# Minibinder design against a Pseudomonas aeruginosa antirestriction protein

Target sequence: MQSYTVIPNEEAIDRMVRFMGMQFINFDGNIYSTFRLLSGNAYDGGLWEFREYPNGAVVMVYPSQEMVTCTCHGLMKDVEMTLEALSLVANAFVLRGIQNAAVLHGDDADAERLHDLYHGVRDAVSGLMNFVITDQGISEPTELDLLKPRSPHPESQKFYDMLD

Starting minibinder: GKTPEELKESIEKLKKVVREADEIMKKNNIKQPEGAEIFYLRMIENAKDSKRLKNIAYKMIMYYRDMVKDKEILKEILKKVFKFLNEQ

Predicted structure:
């Protein structure tokens, strides 16, 4: 069973802004080009889906099962991934990049929000509930949180390998 | 809660954990994003109470679990973080 809910598009921007603040502008401005760099010619536009995981993490996903060959620098070889999984890699790359920029510019509140979301997305893709990610920070999961069904994404190991 | 003096001691203890973890990662050629150490040191320095310090320690756990692949190196780092948490 996949462990996420789809956020309706009319609610998605508010949800993402709640987590990222003004940095959503930078996220939105980078997610498409980052995904194009990772996916090459396989991505030529289309519909994206917003997802919320049981740990509260939110992502913007390209929900295509088309397989592509991409370079995994951490393994120093090519790997095969669905466009969906590769779009999760794109979320993580963009979040890491804008978080690093926020740190270097002294935008401490933004840097902290982006840190929480970045690591929350990594946990979510692995089906983990180590902490709950909220717009107020992180907290320990409650008993109800721990009961939420969750499973790792089938390509979670490749996702992690791409982020090395 | 903690007195101002006790809070300052806790701040310095957690900052020491960040610095020791950074040294372990450097010694083992584990590459970190630019500014990662200063990011944690700054959050810790500005903490206003023990609850905030515990929350920062949780964020450090998330970070180190994602950055350190070698289980023995990770255990060494997390032992320091959990020691801090147990003393709070």
């Amino acid at each position: 069973m996949q462990s996420y809910t789809v956020i309706p598009n009319e609610e998605a921007i508010d949800r993402m802004v709640r987590f990222m603040g003004m940095q959503f502008i930078n996220f939105d401005g980078n997610i498409y080009s980052t995904f194009r760099l990772l996916s090459g010619n396989a991505y030529d536009g289309g519909l994206w889906e917003f997802r919320e995981y049981p740990n509260g993490a939110v992502v913007m996903v390209y929900p295509s099962q088309e397989m592509v060959t991409c370079t995994c620098h951490g393994l120093m070889k090519d790997v095969e991934m669905t466009l969906e999984a590769l779009s999760l890699v794109a979320n993580a790359f963009v979040l890491r990049g804008i978080q690093n920029a926020a740190v270097l510019h002294g935008d401490d509140a933004d840097a902290e929000r982006l840190h929480d979301l970045y690591h929350g997305v990594r946990d979510a893709v692995s089906g983990l509930m180590n902490f709950v990610i909220t717009d107020q920070g992180i907290s320990e999961p409650t008993e109800l949180d721990l009961l939420k069904p969750r499973s790792p994404h089938p390509e979670s190991q490749k996702f992690y390998d791409m982020l090395d | 809660g903690k007195t101002p003096e006790e809070l300052k001691e806790s701040i310095e203890k957690l900052k020491k954990v960040v610095r020791e973890a950074d040294e372990i990662m450097k010694k083992n050629n584990i590459k970190q994003p630019e500014g990662a150490e200063i990011f944690y040191l700054r959050m810790i320095e500005n903490a206003k109470d023990s609850k905030r310090l515990k929350n920062i320690a949780y964020k450090m756990i998330m970070y180190y679990r994602d950055m350190v692949k070698d289980k023995e190196i990770l255990k060494e780092i997390l032992k320091k973080v959990f020691k801090f948490l147990n003393e709070q």

Every verdict on binding rests on a predicted interface, with structures and outcomes alike computed rather than measured.

## The binder's third helix

Round 1 gave the binder isoleucine in place of Met25, arginine in place of Met62 and glutamate in place of Met67, and the thing to know is that predicted binding strengthened. Arg62 kept methionine's packing against target His119, Phe131 and Ile138, adding a salt bridge to Asp123 and a hydrogen bond to the Asp116 backbone. Glu67 paired with target Arg96, where methionine had made no stable contact. Position 25 stayed off the interface. Either new charge pair may have helped, and all three substitutions were carried forward.

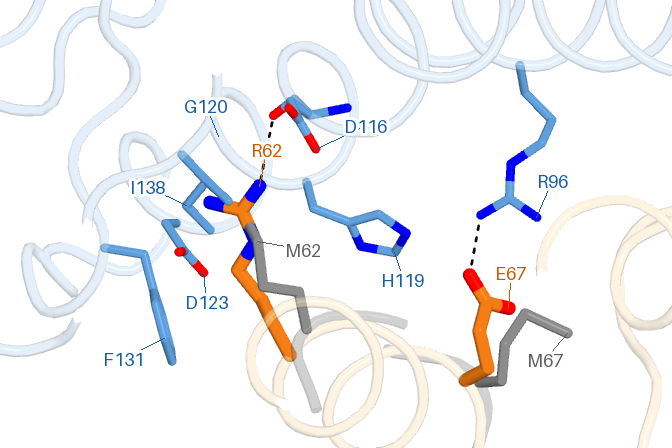
Arginine for Met62 and glutamate for Met67 near target Arg96, His119 and Asp123, with old side chains gray, new ones orange and target residues blue. Only one of the repeated predictions is pictured each time, with dashes for its possible hydrogen bonds; a bond that most other predictions lack is treated as absent in the text.

With tyrosine in place of Lys51 and arginine in place of Lys59 in round 2, predicted binding came out far weaker than for the best design so far. Position 51 stayed clear of the target. Arg59 preserved the salt bridges to target Glu112 and Asp116, but binder Arg62 lost its hold on the Asp116 backbone and Ile138. The larger guanidinium group may have crowded its neighbour.

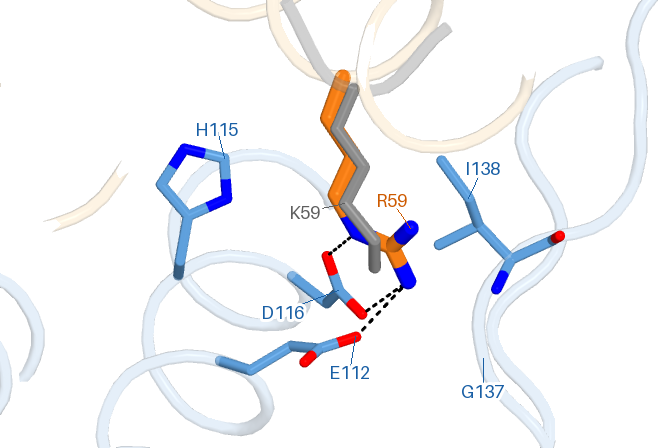
Arginine for Lys59 beside target Glu112, Asp116 and Ile138.

## The second helix and positions 59 and 66

Putting serine in place of Tyr40 and methionine in place of Arg42, in round 3, sent predicted binding sharply down. Tyr40 had packed against and hydrogen-bonded to target His115, and Arg42 had paired with target Asp108. The variant could not be placed reliably on the target, but serine's short reach and methionine's lack of charge plausibly cost both interactions.

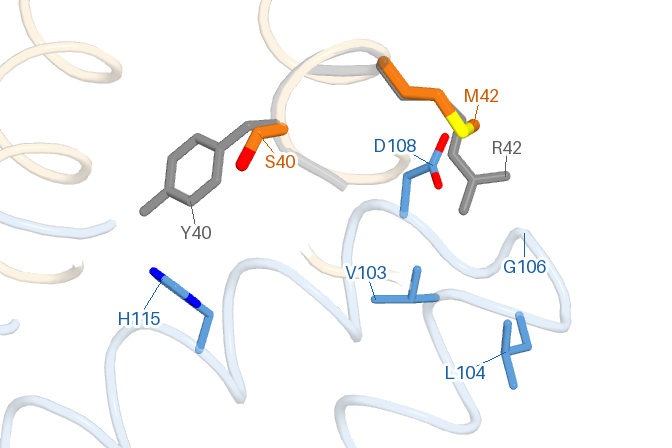
Serine for Tyr40 and methionine for Arg42, overlaid on the earlier design's pose, near target Asp108 and His115.

Round 4 tried lysine in place of Asn46 and glutamate in place of Asp66, which greatly weakened the modelled interaction. Asn46 had only grazed target Asp108, whereas Asp66 had hydrogen-bonded to target His119 and formed a salt bridge with Arg122. No dependable pose emerged. Glutamate keeps the charge, so if position 66 was responsible, side-chain length probably mattered.

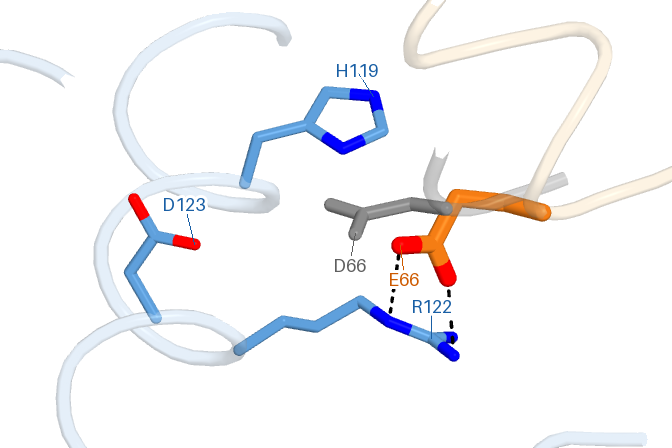
Glutamate for Asp66 beside target His119, Arg122 and Asp123.

With tryptophan in place of Phe39 and glutamine in place of Asp66 in round 5, predicted binding was much weaker. Phe39 had nestled among target Val103, Ala111, Glu112 and His115, a site that may be too tight for an indole. Glutamine also removed the charge facing target Arg122. The binding mode was uncertain, so both explanations remained inferences.

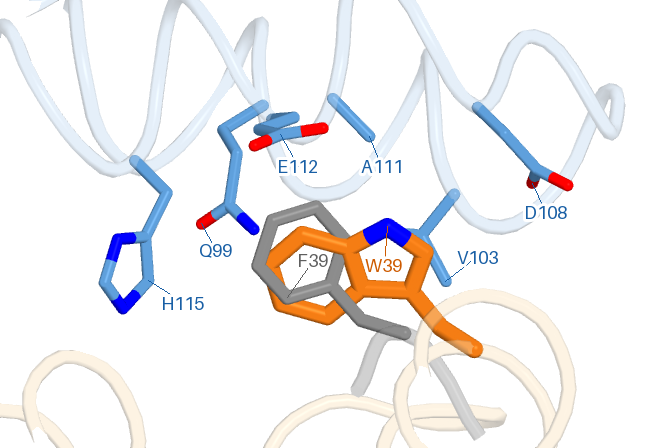
Tryptophan for Phe39 among target Val103, Ala111, Glu112 and His115.

When round 6 put leucine in place of Lys59 and histidine in place of Asp66, predicted binding fell steeply. Again no trustworthy complex resulted. Leucine cannot reproduce lysine's salt bridges to target Glu112 and Asp116, nor histidine the aspartate's bridge to Arg122, so the loss of complementary charges was a likely cause.

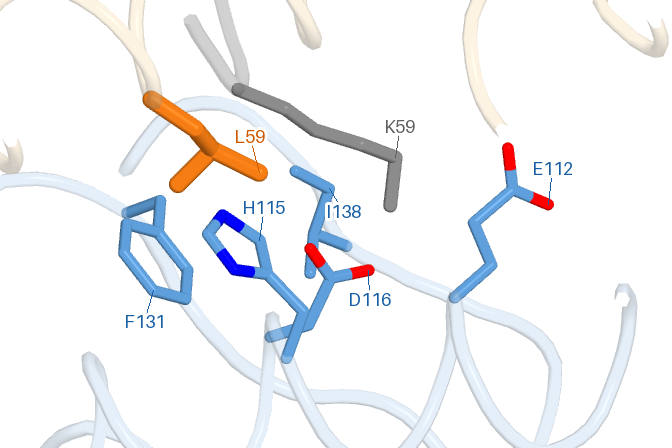
Leucine for Lys59 near target Glu112, Asp116 and Ile138.

## Around target His119, Phe131 and Arg96

Round 7 brought serine in place of Tyr63 and aspartate in place of Asn86, and the modelled interaction strengthened. Tyr63 had leaned on target His115, while the smaller serine sat against His119. Binder Ile61 also reached target Leu146, and position 86 made no lasting contact. Removing the ring may have let the third helix settle better, although the substitutions were not tested separately. Both were kept.

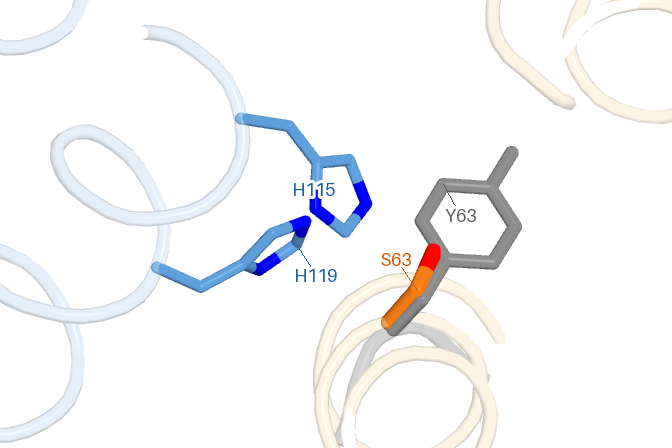
Serine for Tyr63 beside target His115 and His119.

With histidine in place of Met43, asparagine in place of Ser63 and methionine in place of Leu74 in round 8, predicted binding came out about equal to the best design so far. His43 kept methionine's packing on target Glu112 and added Asp108. Asn63 only brushed target His115 and His119, and position 74 lost a marginal contact with target Leu147. Binder Glu67 gained a hydrogen bond to target Tyr118, while binder Lys69 lost its bridge to Asp164. Gains and losses may have cancelled, and nothing was adopted.

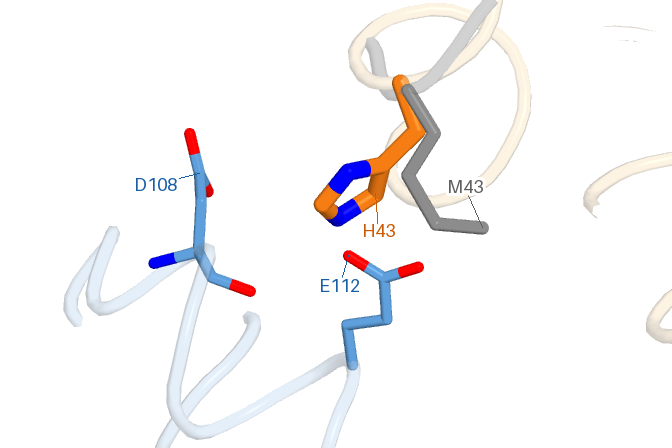
Histidine for Met43 beside target Asp108 and Glu112.

Placing serine in place of Pro33 and leucine in place of Arg65, in round 9, lowered predicted binding by a large margin. Ser33 still rested against target Arg96, as proline had. Arg65 had paired with target Asp123 and packed against Leu128, whereas leucine merely skimmed Phe131. Binder Tyr58 also came away from target Phe131. The lost charge pair was a plausible cause, though the loop may also have needed proline's rigidity.

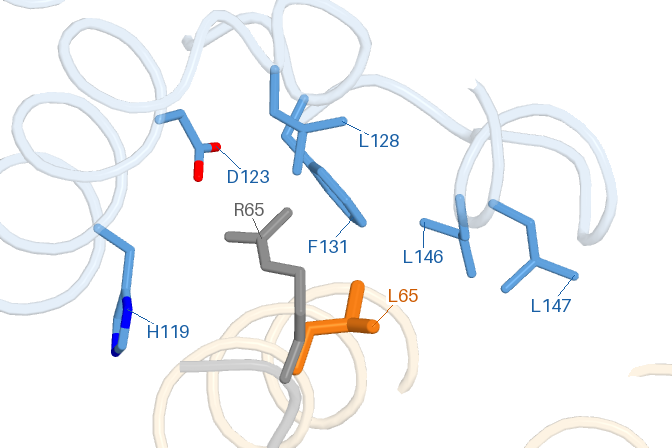
Leucine for Arg65 near target Asp123, Leu128 and Phe131.

Round 10 introduced phenylalanine in place of Tyr58 and proline in place of Arg62, greatly weakening the predicted interaction. Phe58 still lay against target Phe131 and Glu140, trading Pro141 for Ile138. Pro62 kept only target Phe131, giving up arginine's contacts with Asp116, His119, Asp123 and Ile138. Proline also tends to disrupt helices, which made it the likelier culprit.

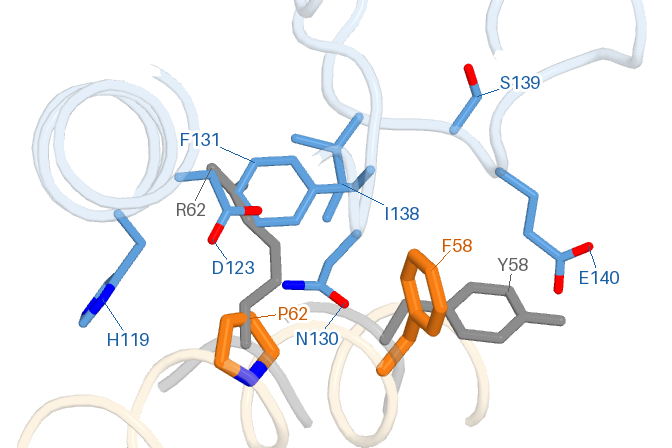
Phenylalanine for Tyr58 and proline for Arg62 near target His119, Phe131, Ile138 and Glu140.

With lysine in place of Asn55, alanine in place of Glu67 and glutamate in place of Lys75 in round 11, computed binding was far weaker. None of the new residues held a contact. Gone were Asn55's hydrogen bond to the target Ile138 backbone, Glu67's bridge to target Arg96 and Lys75's faint touch on target Leu147. Binder Tyr58 also left target Phe131, Glu140 and Pro141, suggesting that the third helix had loosened at both ends.

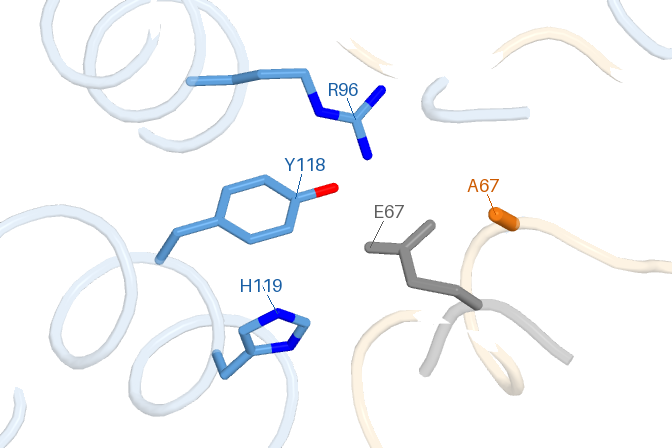
Alanine for Glu67 near target Arg96, Tyr118 and His119.

If valine went in place of both Tyr58 and Glu67, as in round 12, predicted binding dropped a long way. Val58 was apparently too short to reach target Phe131, Glu140 and Pro141, and Val67 could not pair with target Arg96, although binder Asp66 picked up that arginine. Binder Asn55 and Lys59 both lost contact with target Ile138. Valine's modest helix propensity may have added to the cost.

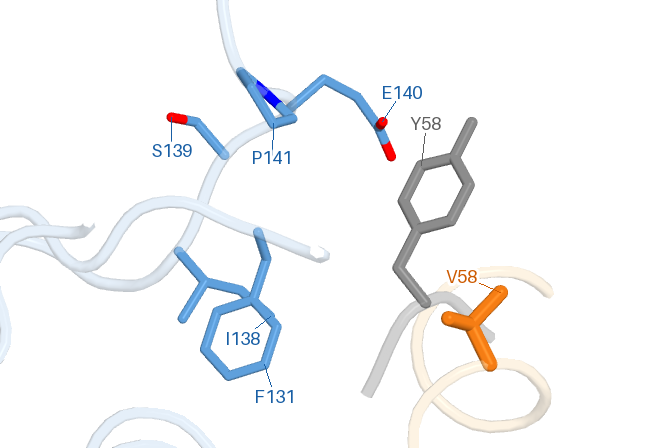
Valine for Tyr58 near target Phe131, Glu140 and Pro141.

Round 13 used alanine in place of both Arg62 and Phe82, and the modelled interaction weakened greatly. Like proline, Ala62 retained only target Phe131. Ala82 gave up phenylalanine's packing on target Leu144, and binder Tyr58 slipped off target Phe131 and Pro141. Position 62 seemed to need a long side chain, but the second truncation could also have contributed.

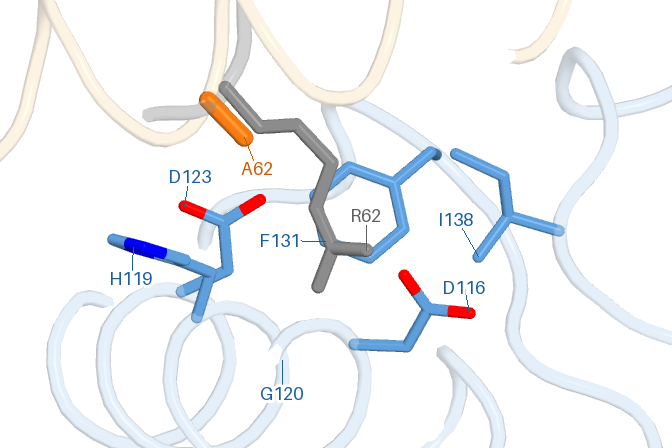
Alanine for Arg62 near target His119, Phe131 and Ile138.

With leucine in place of Lys2 and methionine in place of Arg62 in round 14, predicted binding came out stronger than for the best design so far. Position 2 stayed away from the target. The restored Met62 packed against target His119, Phe131 and Ile138 without arginine's hydrogen bonds or its bridge to Asp123, and binder Lys59 gained packing and a backbone hydrogen bond with target His115. This suggested that filling the site mattered more than charge, and that round 1 may have owed more to Glu67 than to Arg62. Both substitutions were carried forward.

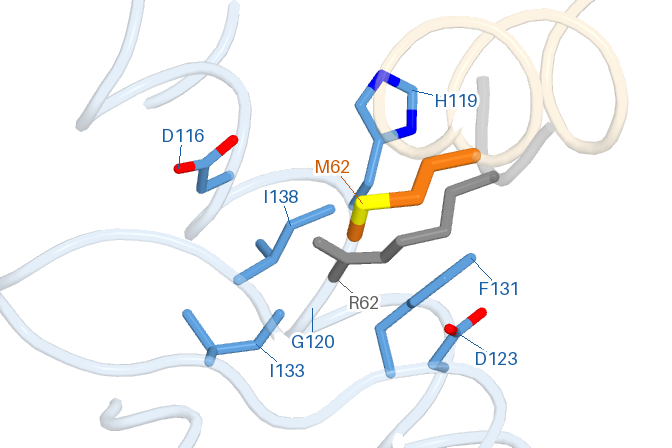
Methionine for Arg62 among target His119, Phe131 and Ile138.

## The target's helical face and neighbouring strand

Putting isoleucine in place of Met43, aspartate in place of Asn55 and lysine in place of Glu67, in round 15, sharply reduced predicted binding. Ile43 only grazed target Asp108 and Glu112, where methionine had packed on Glu112. Asp55, lacking an amide donor, lost the hydrogen bond to the target Ile138 backbone. Lys67 replaced the partner of target Arg96 with a like charge and made no stable contact. The binder shifted, and its Tyr58 left target Phe131 and Glu140.

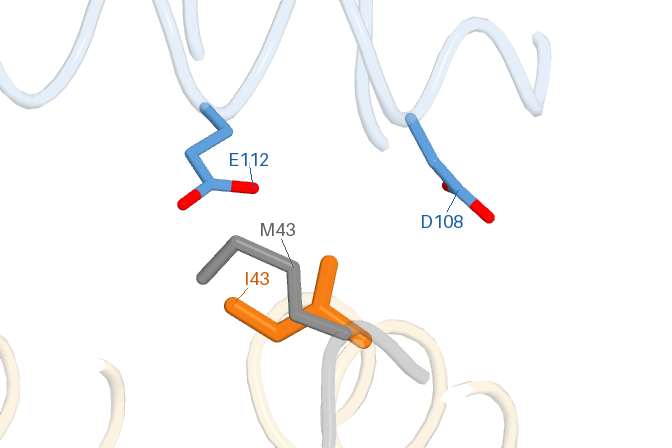
Isoleucine for Met43 beside target Asp108 and Glu112.

Round 16 combined arginine in place of Met62 with tyrosine in place of Asp66, and the predicted interaction was much weaker. Tyr66 still packed against target His119 and Arg122 and hydrogen-bonded to Asp123, but the salt bridge to Arg122 was gone. Arg62 reached only target Phe131, and binder Tyr40, Asn55 and Tyr58 each lost a contact. Since arginine had fitted here earlier, the bulky tyrosine, or the pair together, was the more likely cause.

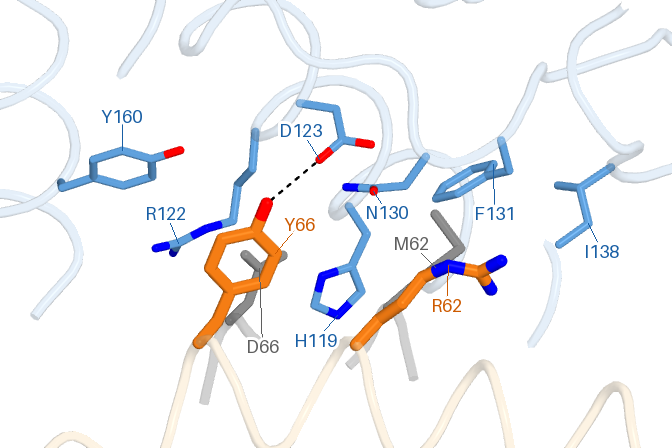
Arginine for Met62 and tyrosine for Asp66 near target His119, Arg122, Asp123 and Phe131.

With leucine in place of Tyr40 and asparagine in place of Met43 in round 17, computed binding came out far weaker. The variant had no reliable placement on the target. Leucine cannot make tyrosine's hydrogen bond to target His115, and asparagine offers less surface than methionine for packing on target Glu112, so the second helix probably lost part of its grip.

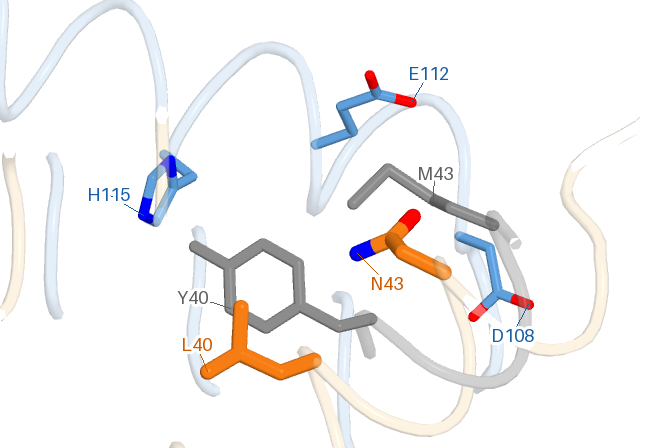
Leucine for Tyr40 and asparagine for Met43 near target Asp108, Glu112 and His115.

## What the target wants from a binder

The best design overall came from round 14. It differed from the start by Leu2, Ile25, Ser63, Glu67 and Asp86, and its predicted binding was far stronger, with a confidently modelled interface.

Final sequence: GLTPEELKESIEKLKKVVREADEIIKKNNIKQPEGAEIFYLRMIENAKDSKRLKNIAYKMIMSYRDEVKDKEILKEILKKVFKFLDEQ

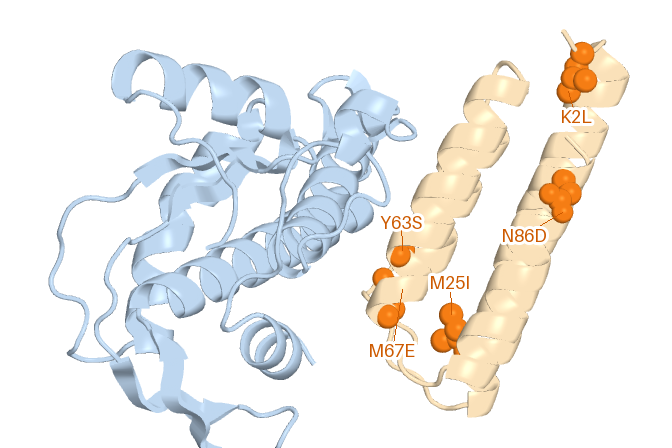
The final complex, with the target pale blue, the binder pale orange and side chains that differ from the start as orange spheres.

Every round combined substitutions, so the preferences at single positions remain inferences. On the binder's third helix, the predictions favored a long, flexible residue at 62, preferably methionine, against target His119, Phe131 and Ile138. They also favored an aromatic ring at 58 over target Phe131 and Glu140, asparagine at 55 for the target Ile138 backbone, and a small residue such as serine at 63. On the second helix, they favored keeping Phe39 by target Val103 and Ala111, Tyr40 at target His115, and methionine or possibly histidine at 43 against target Glu112.

Around that packing, the predictions favored matched charges. Binder Arg42 met target Asp108, binder Arg52 met Glu112, and binder Lys59 met both Glu112 and Asp116. Binder Asp66 and Glu67 answered target Arg122 and Arg96, and Arg65 also appeared worth keeping.

Every variant that replaced binder Tyr40, Asn55, Lys59, Asp66 or Glu67 was predicted to bind far more weakly, even when arginine at 59 or glutamate at 66 preserved the charge. The predictions argued for leaving those residues alone, and for avoiding valine at 58 and alanine or proline at 62.